Biochemist: A tryptophan sits in a loop at this site on the target, a GCN5 family acetyltransferase from Micrococcales. The binder is a nanobody, numbered sequentially.

Target: MAEPQPHDQRLHLHPVSPDDWESHRDVRLAMLQDAPDAFWFTYADEAAYDEADWRERIEGAWLVQARDASGVLGSAGLGSHWEPERATTATLFGMYVAPQARGRGVGEALVRAVLEHARRLGKSEVVLEVTSSNTAAETLYARCGFVRSGAVHDHPRRPDLREIEMVHRL

Starting binder: QVQLQESGGGLVQAGGSLRLSCAASAAISSNIDMGWYRQAPGKERAAAAAALGTRRTYAADSVKGRFTISRDNAKNTVYLQMNSLKPEDTAVYYCAAAYFGSPHPHYWGQGTQVTVSS

This is the structural model for those sequences.
């Protein structure tokens, strides 16, 4: 008889449906606690969202969670790119791995799930932005086959930081 | 090249009103947050107000009660109604858009100047 079953701690990928709104809310709020200077709003702002708000956000993109027996370990999202000349480009966004889940391949599993879904949609490439100070994330994306595209923008609030575009051809 | 186009800026007396529009060249899904940053002379660009999906809004403390944001997804447009304008509201106003969960806007407009005279 096996010790803990091998798959009890194995991560699996779970596409997020609107019925998963509570677990999605919980992952998002954890991300905001870990990065309190998030874009438009704070933990307190999003903690006030109701079920309809969370369902709306889930329906607007393709979202995926990495899970194991302990719960949700991380999440990522895929959306369409806005530029008309890049109609077959998709964007990876919302990448998060809980601190206690780091070093277990969770980030790579999330990225690969996003790339597979982009292939199912017939996309020609996936892009993302990574902040210049986030070397760990850039290293992860490079391991998954992303390369810098050459597009770089100033960080909107930190003049010492830049936003670096990376691309993966499919 | 950013595909967000602002309009409605201009010169206005203190206490007056302006309405900014931002038209997006592509369909806006509910997972896109759209809003306005502004950059006053000598200052960093800062968030002013945003439409968060279709149900929620954000406004910076300095503009709460005076600025109202609204969104018309059928027209791919977000509006900023600015009332009770003050000289410190003078800035270039940039339309911006971000995917849900992104820490920073990915798309920016070219900006429209708002000047509030005393």
């Amino acid at each position: 008889m096996a010790e803990p079953q091998p798959h009890d701690q194995r991560l699996h990928l779970h596409p997020v449906s609107p019925d998963d709104w509570e677990s999605h809310r919980d992952v998002r709020l954890a991300m905001l606690q870990d990065a309190p200077d998030a874009f438009w709003f704070t933990y307190a702002d999003e903690a006030a969202y109701d079920e309809a708000d969370w369902r709306e956000r889930i329906e607007g993109a393709w979202l995926v969670q990495a899970r194991d027996a302990s719960g949700v370990l991380g999440s990522a999202g895929l959306g369409s790119h806005w530029e008309p000349e890049r109609a077959t480009t998709a964007t990876l966004f919302g990448m998060y791995v809980a601190p206690q889940a780091r070093g277990r391949g969770v980030g790579e599993a999330l990225v690969r799930a996003v790339l597979e879904h982009a292939r199912r949609l017939g996309k020609s490439e996936v892009v993302l932005e990574v902040t210049s100070s986030n070397t760990a994330a850039e290293t992860l994306y490079a391991r998954c086959g992303f390369v810098r595209s050459g597009a770089v923008h100033d960080h909107p609030r930190r003049p010492d930081l830049r936003e670096i575009e990376m691309v993966h051809r499919l | 090249q950013v595909q967000l186009q602002e309009s409605g800026g201009g010169l206005v007396q203190a206490g007056g009103s302006l309405r900014l529009s931002c038209a997006a060249s592509a369909a806006i899904s509910s997972n896109i947050d759209m809003g306005w940053y502004r950059q006053a002379p000598g200052k960093e660009r800062a968030a002013a107000a945003a439409a968060l999906g279709t149900r929620r809004t954000y406004a910076a403390d300095s503009v709460k009660g005076r600025f109202t944001i609204s969104r018309d997804n059928a027209k791919n447009t977000v509006y900023l109604q600015m009332n009770s304008l003050k000289p410190e509201d003078t800035a270039v106003y940039y339309c911006a858009a971000a995917y849900f969960g992104s820490p920073h806007p990915h798309y920016w407009g070219q900006g429209t100047q708002v000047t509030v005279s005393s």

Structural biologist: That is Trp82. All structures and outcomes here are computed, not measured. Changes are to the binder, and the partners I name are the target's.

Biochemist: Is L52W+G53R+R56N, in CDR2, predicted to bind more strongly or weakly than the start?

Structural biologist: Far more weakly. The binder's Leu52 originally rests against Trp40 and Phe41, and its Arg56 pairs with Asp53. Added bulk and lost charge may both hurt, but the variant cannot be placed reliably.

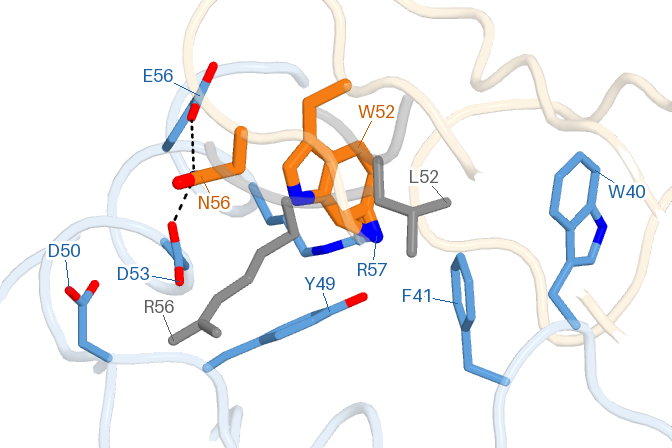
R56N and L52W, old side chains gray and new orange, with the target's Trp40, Phe41 and Asp53 blue. The close-ups each come from a single predicted structure, whose polar contacts are dashed; the description keeps to bonds found in a majority of the models.

Biochemist: With Y58L+Y99R, does predicted binding drop?

Structural biologist: No, it climbs, making this the running best. In CDR2, position 58 moves from Trp40 to Phe41 and Asp45. In CDR3, position 99 keeps its hydrogen bond to Ser80's backbone but trades Thr91 and Phe93 for His81 and Trp82. Arginine suits aromatic neighbours, though either change could be responsible.

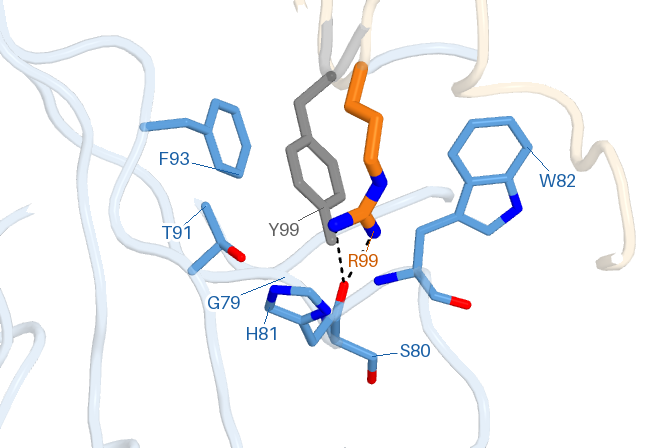
Y99R near the target's Ser80, His81 and Trp82.

Biochemist: What is the predicted verdict on N31D+A98L?

Structural biologist: Unfavourable. In CDR1, aspartate lacks the amide that lets asparagine donate a hydrogen bond to Gly60's backbone. In CDR3, leucine loses alanine's contact with Trp40, perhaps through crowding.

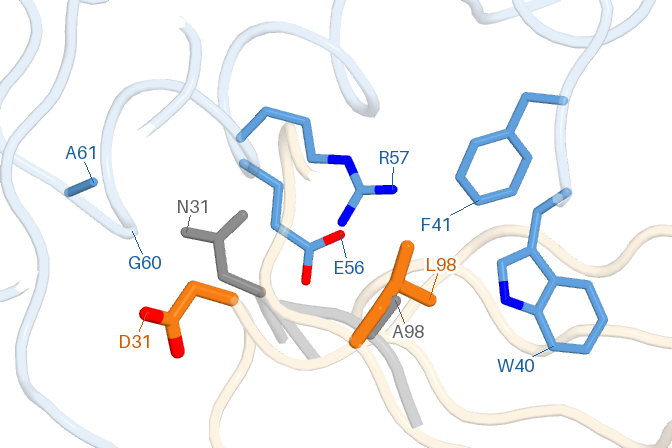
N31D and A98L with the target's Gly60 and Trp40.

Biochemist: Should S30T+G53Q+A96V bind more strongly than the running best?

Structural biologist: It is modelled as far weaker. CDR1 position 30 leaves Glu56, glutamine reaches Arg57, and CDR3 position 96 stays on Trp40. The binder's Thr54 loses its backbone bond to Glu56, so larger side chains may displace the loops.

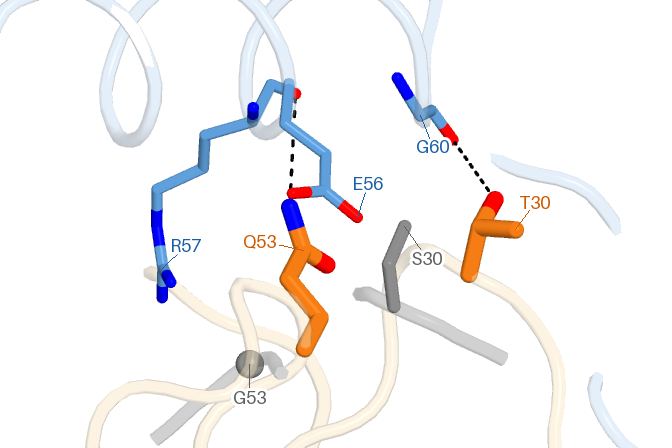
G53Q and S30T beside the target's Glu56 and Arg57.

Biochemist: Does N31W+R55Y+R99F lower computed binding?

Structural biologist: Yes, sharply. Tryptophan keeps the Gly60 bond and adds Gly79 and Ser80, but uncharged tyrosine forfeits CDR2's salt bridges from position 55 to Asp50 and Asp53. Phenylalanine loses the Ser80 bond. Those polar losses probably outweigh the extra packing.

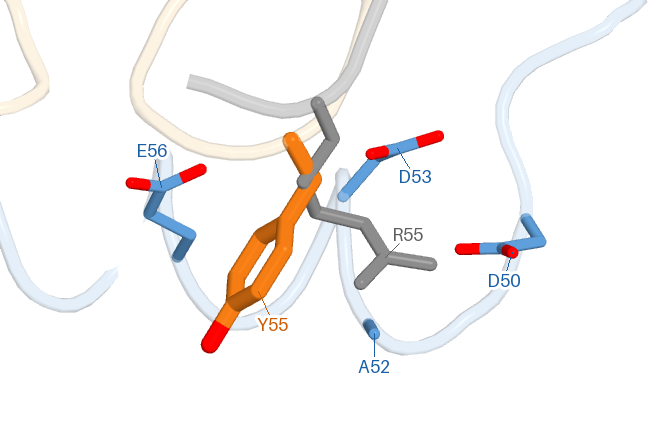
R55Y facing the target's Asp50 and Asp53.

Biochemist: How do the predictions judge S30D+L58R+G101K?

Structural biologist: Binding goes down. Arginine gains a salt bridge to Asp45, but aspartate puts negative charge beside Glu56, and the CDR3 lysine puts positive charge beside Arg57. The binder's Asp33 loses its bridge to Arg57. Repulsion is a plausible cause.

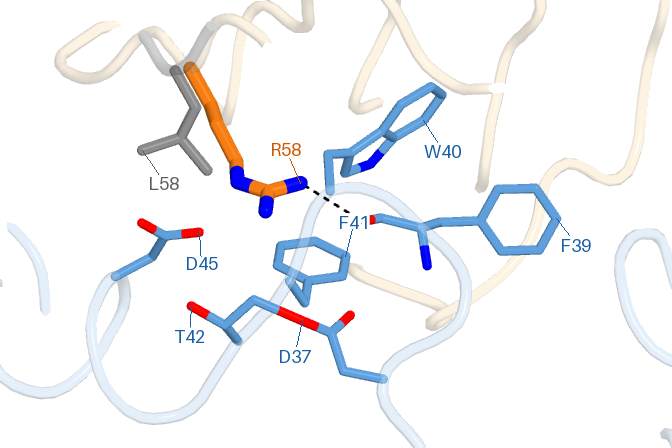
L58R near the target's Phe39, Trp40 and Asp45.

Biochemist: Is G53K+F100Y stronger or weaker in the model?

Structural biologist: Weaker. Lysine meets Glu56, which glycine only grazes, while the binder's Ser30 loses that contact. In CDR3, tyrosine keeps phenylalanine's packing on Phe93 and adds a hydrogen bond to His24. The contacts offer no clear culprit.

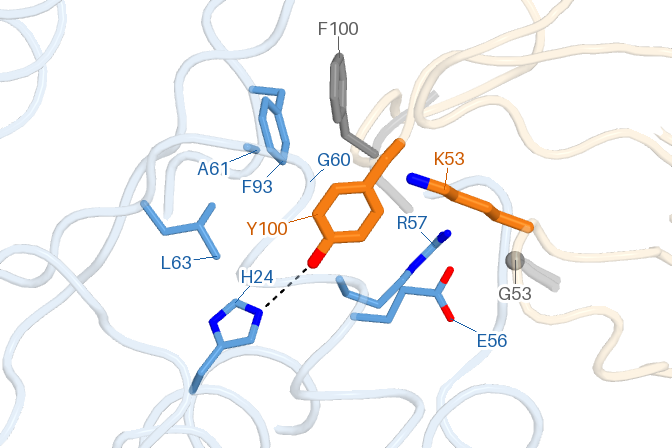
F100Y and G53K with the target's His24, Glu56 and Phe93.

Biochemist: Does expected binding fall with T54S+H104R?

Structural biologist: No, it holds about steady. Serine keeps both hydrogen bonds to Glu56 but, lacking threonine's methyl, loses the packing. In CDR3, arginine gives up histidine's contacts with Phe39 and Glu163 and bridges to Glu129. Gains and losses may cancel.

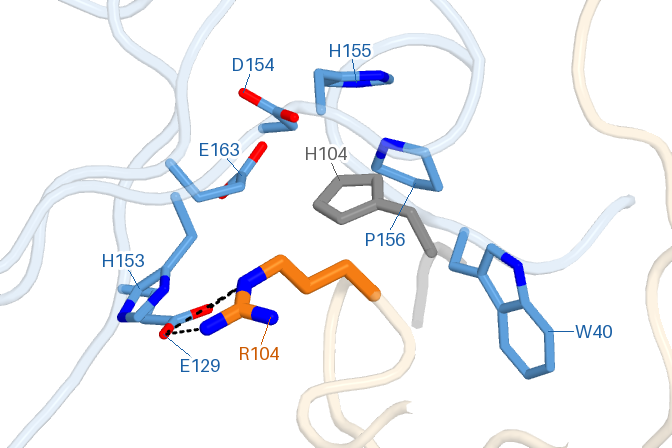
H104R near the target's Glu129, His153 and Pro156.

Biochemist: What verdict does the model give M34I+R99Y+F100Q?

Structural biologist: Favourable; this becomes the running best. Tyrosine hydrogen-bonds to Trp82's backbone instead of Ser80's. Glutamine stays against Phe93 and its amide adds a bond to Arg57's backbone. CDR1 position 34 only brushes Trp40 either way. The new bonds may help, but none is tested alone.

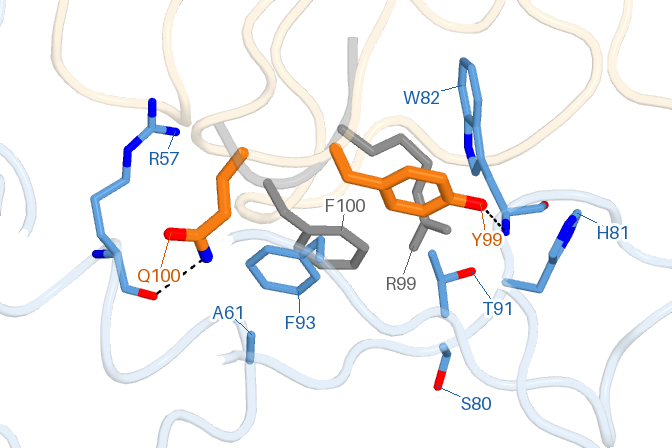
R99Y and F100Q with the target's Arg57, Trp82 and Phe93.

Biochemist: Would you expect R56T+Q100Y to be stronger or weaker?

Structural biologist: Far weaker. Threonine replaces the salt bridge to Asp53 with a hydrogen bond and loses the bond to Ala48's backbone. Tyrosine gains Arg28 but drops the Arg57 bond. I suspect the lost charge beside this acidic helix.

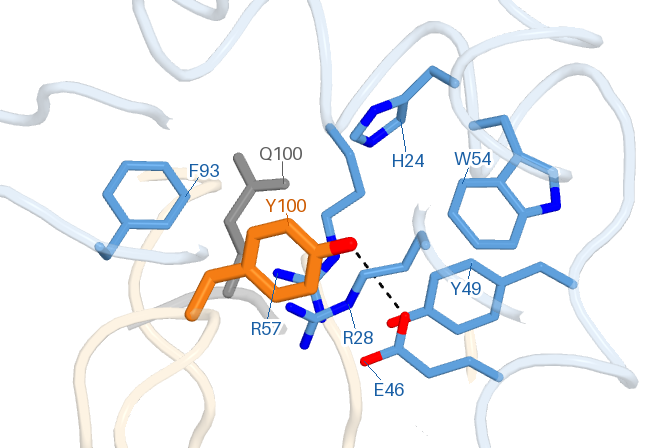
Q100Y among the target's Arg28, Arg57 and Phe93.

Biochemist: Does L52M+R55Y+Y99T reduce predicted binding?

Structural biologist: Yes. Methionine preserves leucine's contacts with Phe41 and Tyr49, but position 55 again loses both salt bridges. The small threonine touches only Trp82, without tyrosine's hydrogen bond. Either loss could matter.

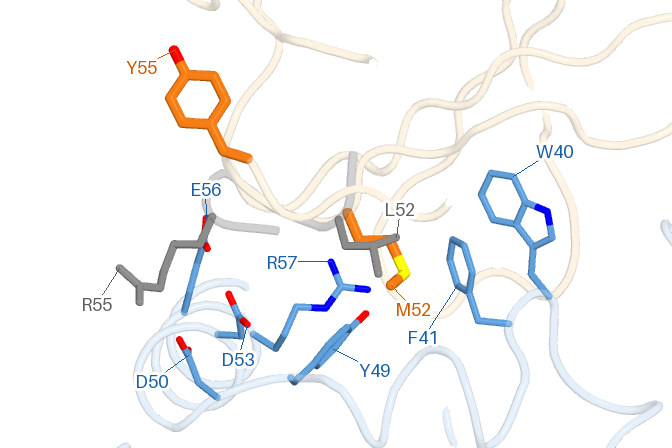
L52M and R55Y near the target's Phe41, Tyr49 and Asp53.

Biochemist: And the computed verdict on N31L+D33I+G53L?

Structural biologist: Very unfavourable, with no dependable binding geometry. Greasy side chains replace the asparagine by Gly60, the glycine by Glu56 and the CDR1 aspartate paired with Arg57. They probably suit that polar patch poorly.

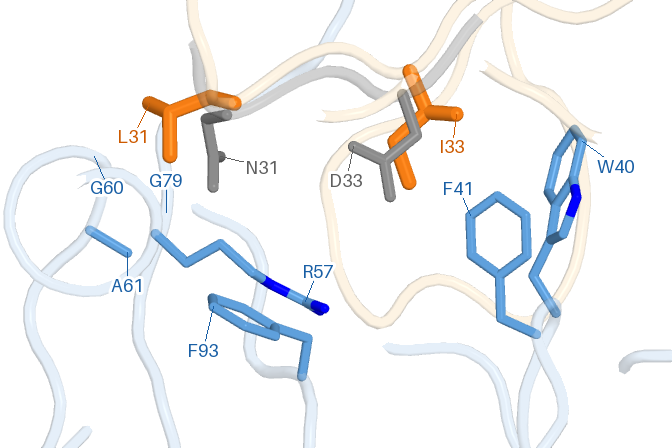
N31L and D33I near the target's Arg57 and Gly60.

Biochemist: On the present running best, is T54S+H104R modelled as stronger or weaker?

Structural biologist: Weaker. Serine again sheds packing on Glu56. Histidine here already bonds to Glu163 and touches His155 and Pro156; arginine bonds to Glu163 and Thr131 but loses that packing. The pair's effect seems to depend on its surroundings.

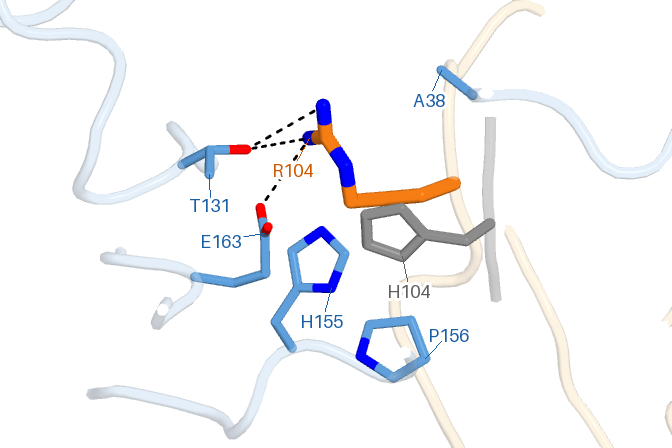
H104R near the target's Thr131, Pro156 and Glu163.

Biochemist: With R56T+L58T+Q100Y, does modelled binding decline?

Structural biologist: It does. Position 56 again loses its Asp53 salt bridge, and tyrosine trades the Arg57 bond for Arg28 packing. At 58, threonine leaves Phe41 but hydrogen-bonds to Asp45, perhaps softening the loss seen with R56T+Q100Y.

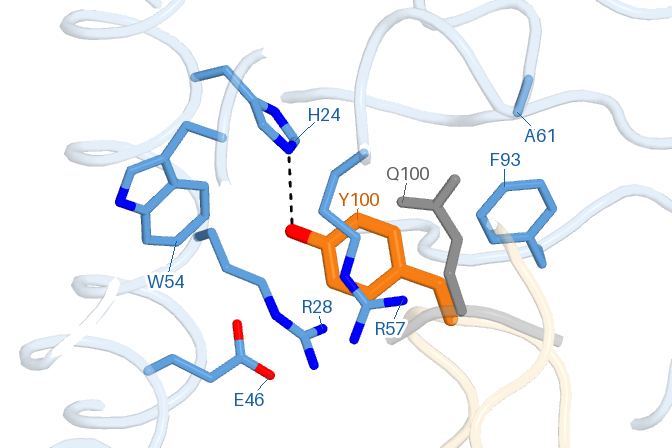
Q100Y beside the target's Arg28, Arg57 and Phe93.

Biochemist: How does I28Q+D33S+G101V fare in the predictions?

Structural biologist: Binding falls steeply. Serine gives up the Arg57 salt bridge and Trp40 contact, and CDR1 position 28 loses its faint touch on Trp82. Valine keeps glycine's backbone bond to Arg28 and adds packing, apparently too little to compensate.

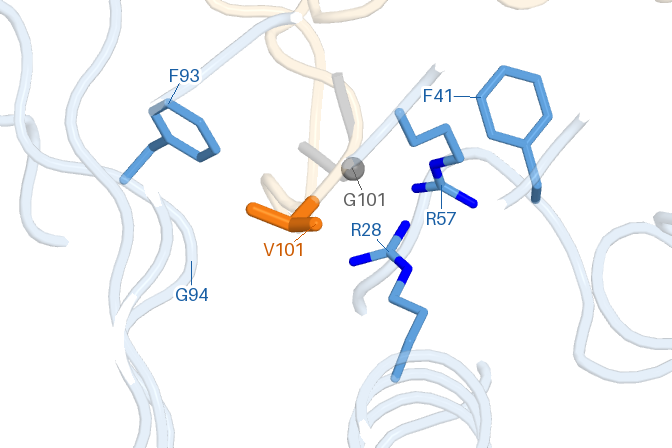
G101V near the target's Arg28, Phe93 and Gly94.

Biochemist: Is A27G+I28P+I32T, all in CDR1, predicted stronger or weaker?

Structural biologist: Far weaker. Position 27 loses its backbone bond to Trp82, and 28 and 32 leave that residue too. Glycine and proline may reshape the loop, while threonine offers the ring less hydrophobic surface.

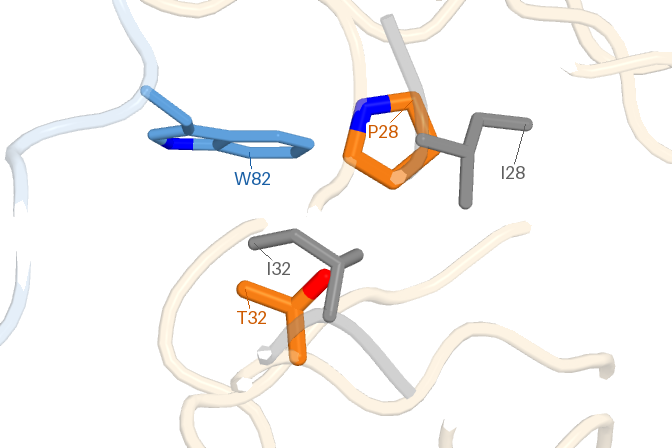
I32T and I28P beside the target's Trp82.

Biochemist: Does Y99R+Q100Y+H104R cost predicted binding?

Structural biologist: No, it rises, giving a new running best. Position 99 switches its backbone partner from Trp82 to Ser80. Tyrosine loses the Arg57 bond but lies against Arg28, Arg57 and Phe93. At 104, arginine keeps Pro156 and Glu163 and adds a Glu129 salt bridge and a His153 hydrogen bond. The latter two changes also occur in weaker variants, so the combination probably matters.

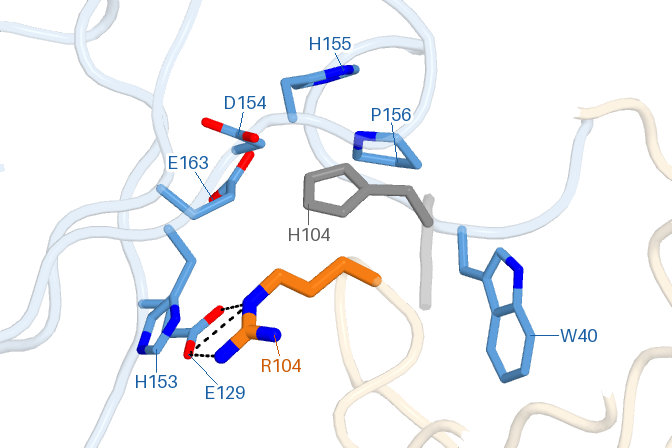
H104R with the target's Glu129, His153 and Glu163.

Biochemist: Which design is best overall?

Structural biologist: That one, with M34I+Y58L+Y99R+F100Y+H104R relative to the start. It is predicted to bind far better, through a confidently modelled interface.

Final binder: QVQLQESGGGLVQAGGSLRLSCAASAAISSNIDIGWYRQAPGKERAAAAAALGTRRTLAADSVKGRFTISRDNAKNTVYLQMNSLKPEDTAVYYCAAARYGSPRPHYWGQGTQVTVSS

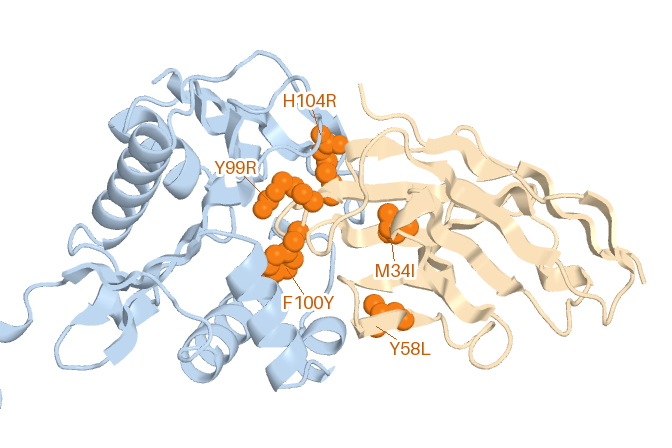
The final complex, target pale blue and binder pale orange, with side chains differing from the start as orange spheres.

Biochemist: So what does this target want?

Structural biologist: The predictions favor charge matching, though changes always come in groups. The binder's Arg55 and Arg56 face the target's Asp50 and Asp53, its Asp33 pairs with Arg57, and its Arg104 with Glu129. Its Asn31 and Thr54 supply hydrogen bonds to Gly60 and Glu56.

They also favor nonpolar cover for the target's aromatics: the binder's Ala26 and Ile32 on Trp82, Leu52 and Leu58 on Phe41, and a small Ala98 on Trp40. Position 99 suits arginine or tyrosine bonding to the target's backbone, and 100 suits tyrosine or glutamine against Phe93, depending on its neighbours.

Avoid removing the binder's charges at 33, 55 or 56, enlarging its Gly53, disturbing CDR1 beside the target's Trp82, or placing like charges by the target's Glu56 and Arg57.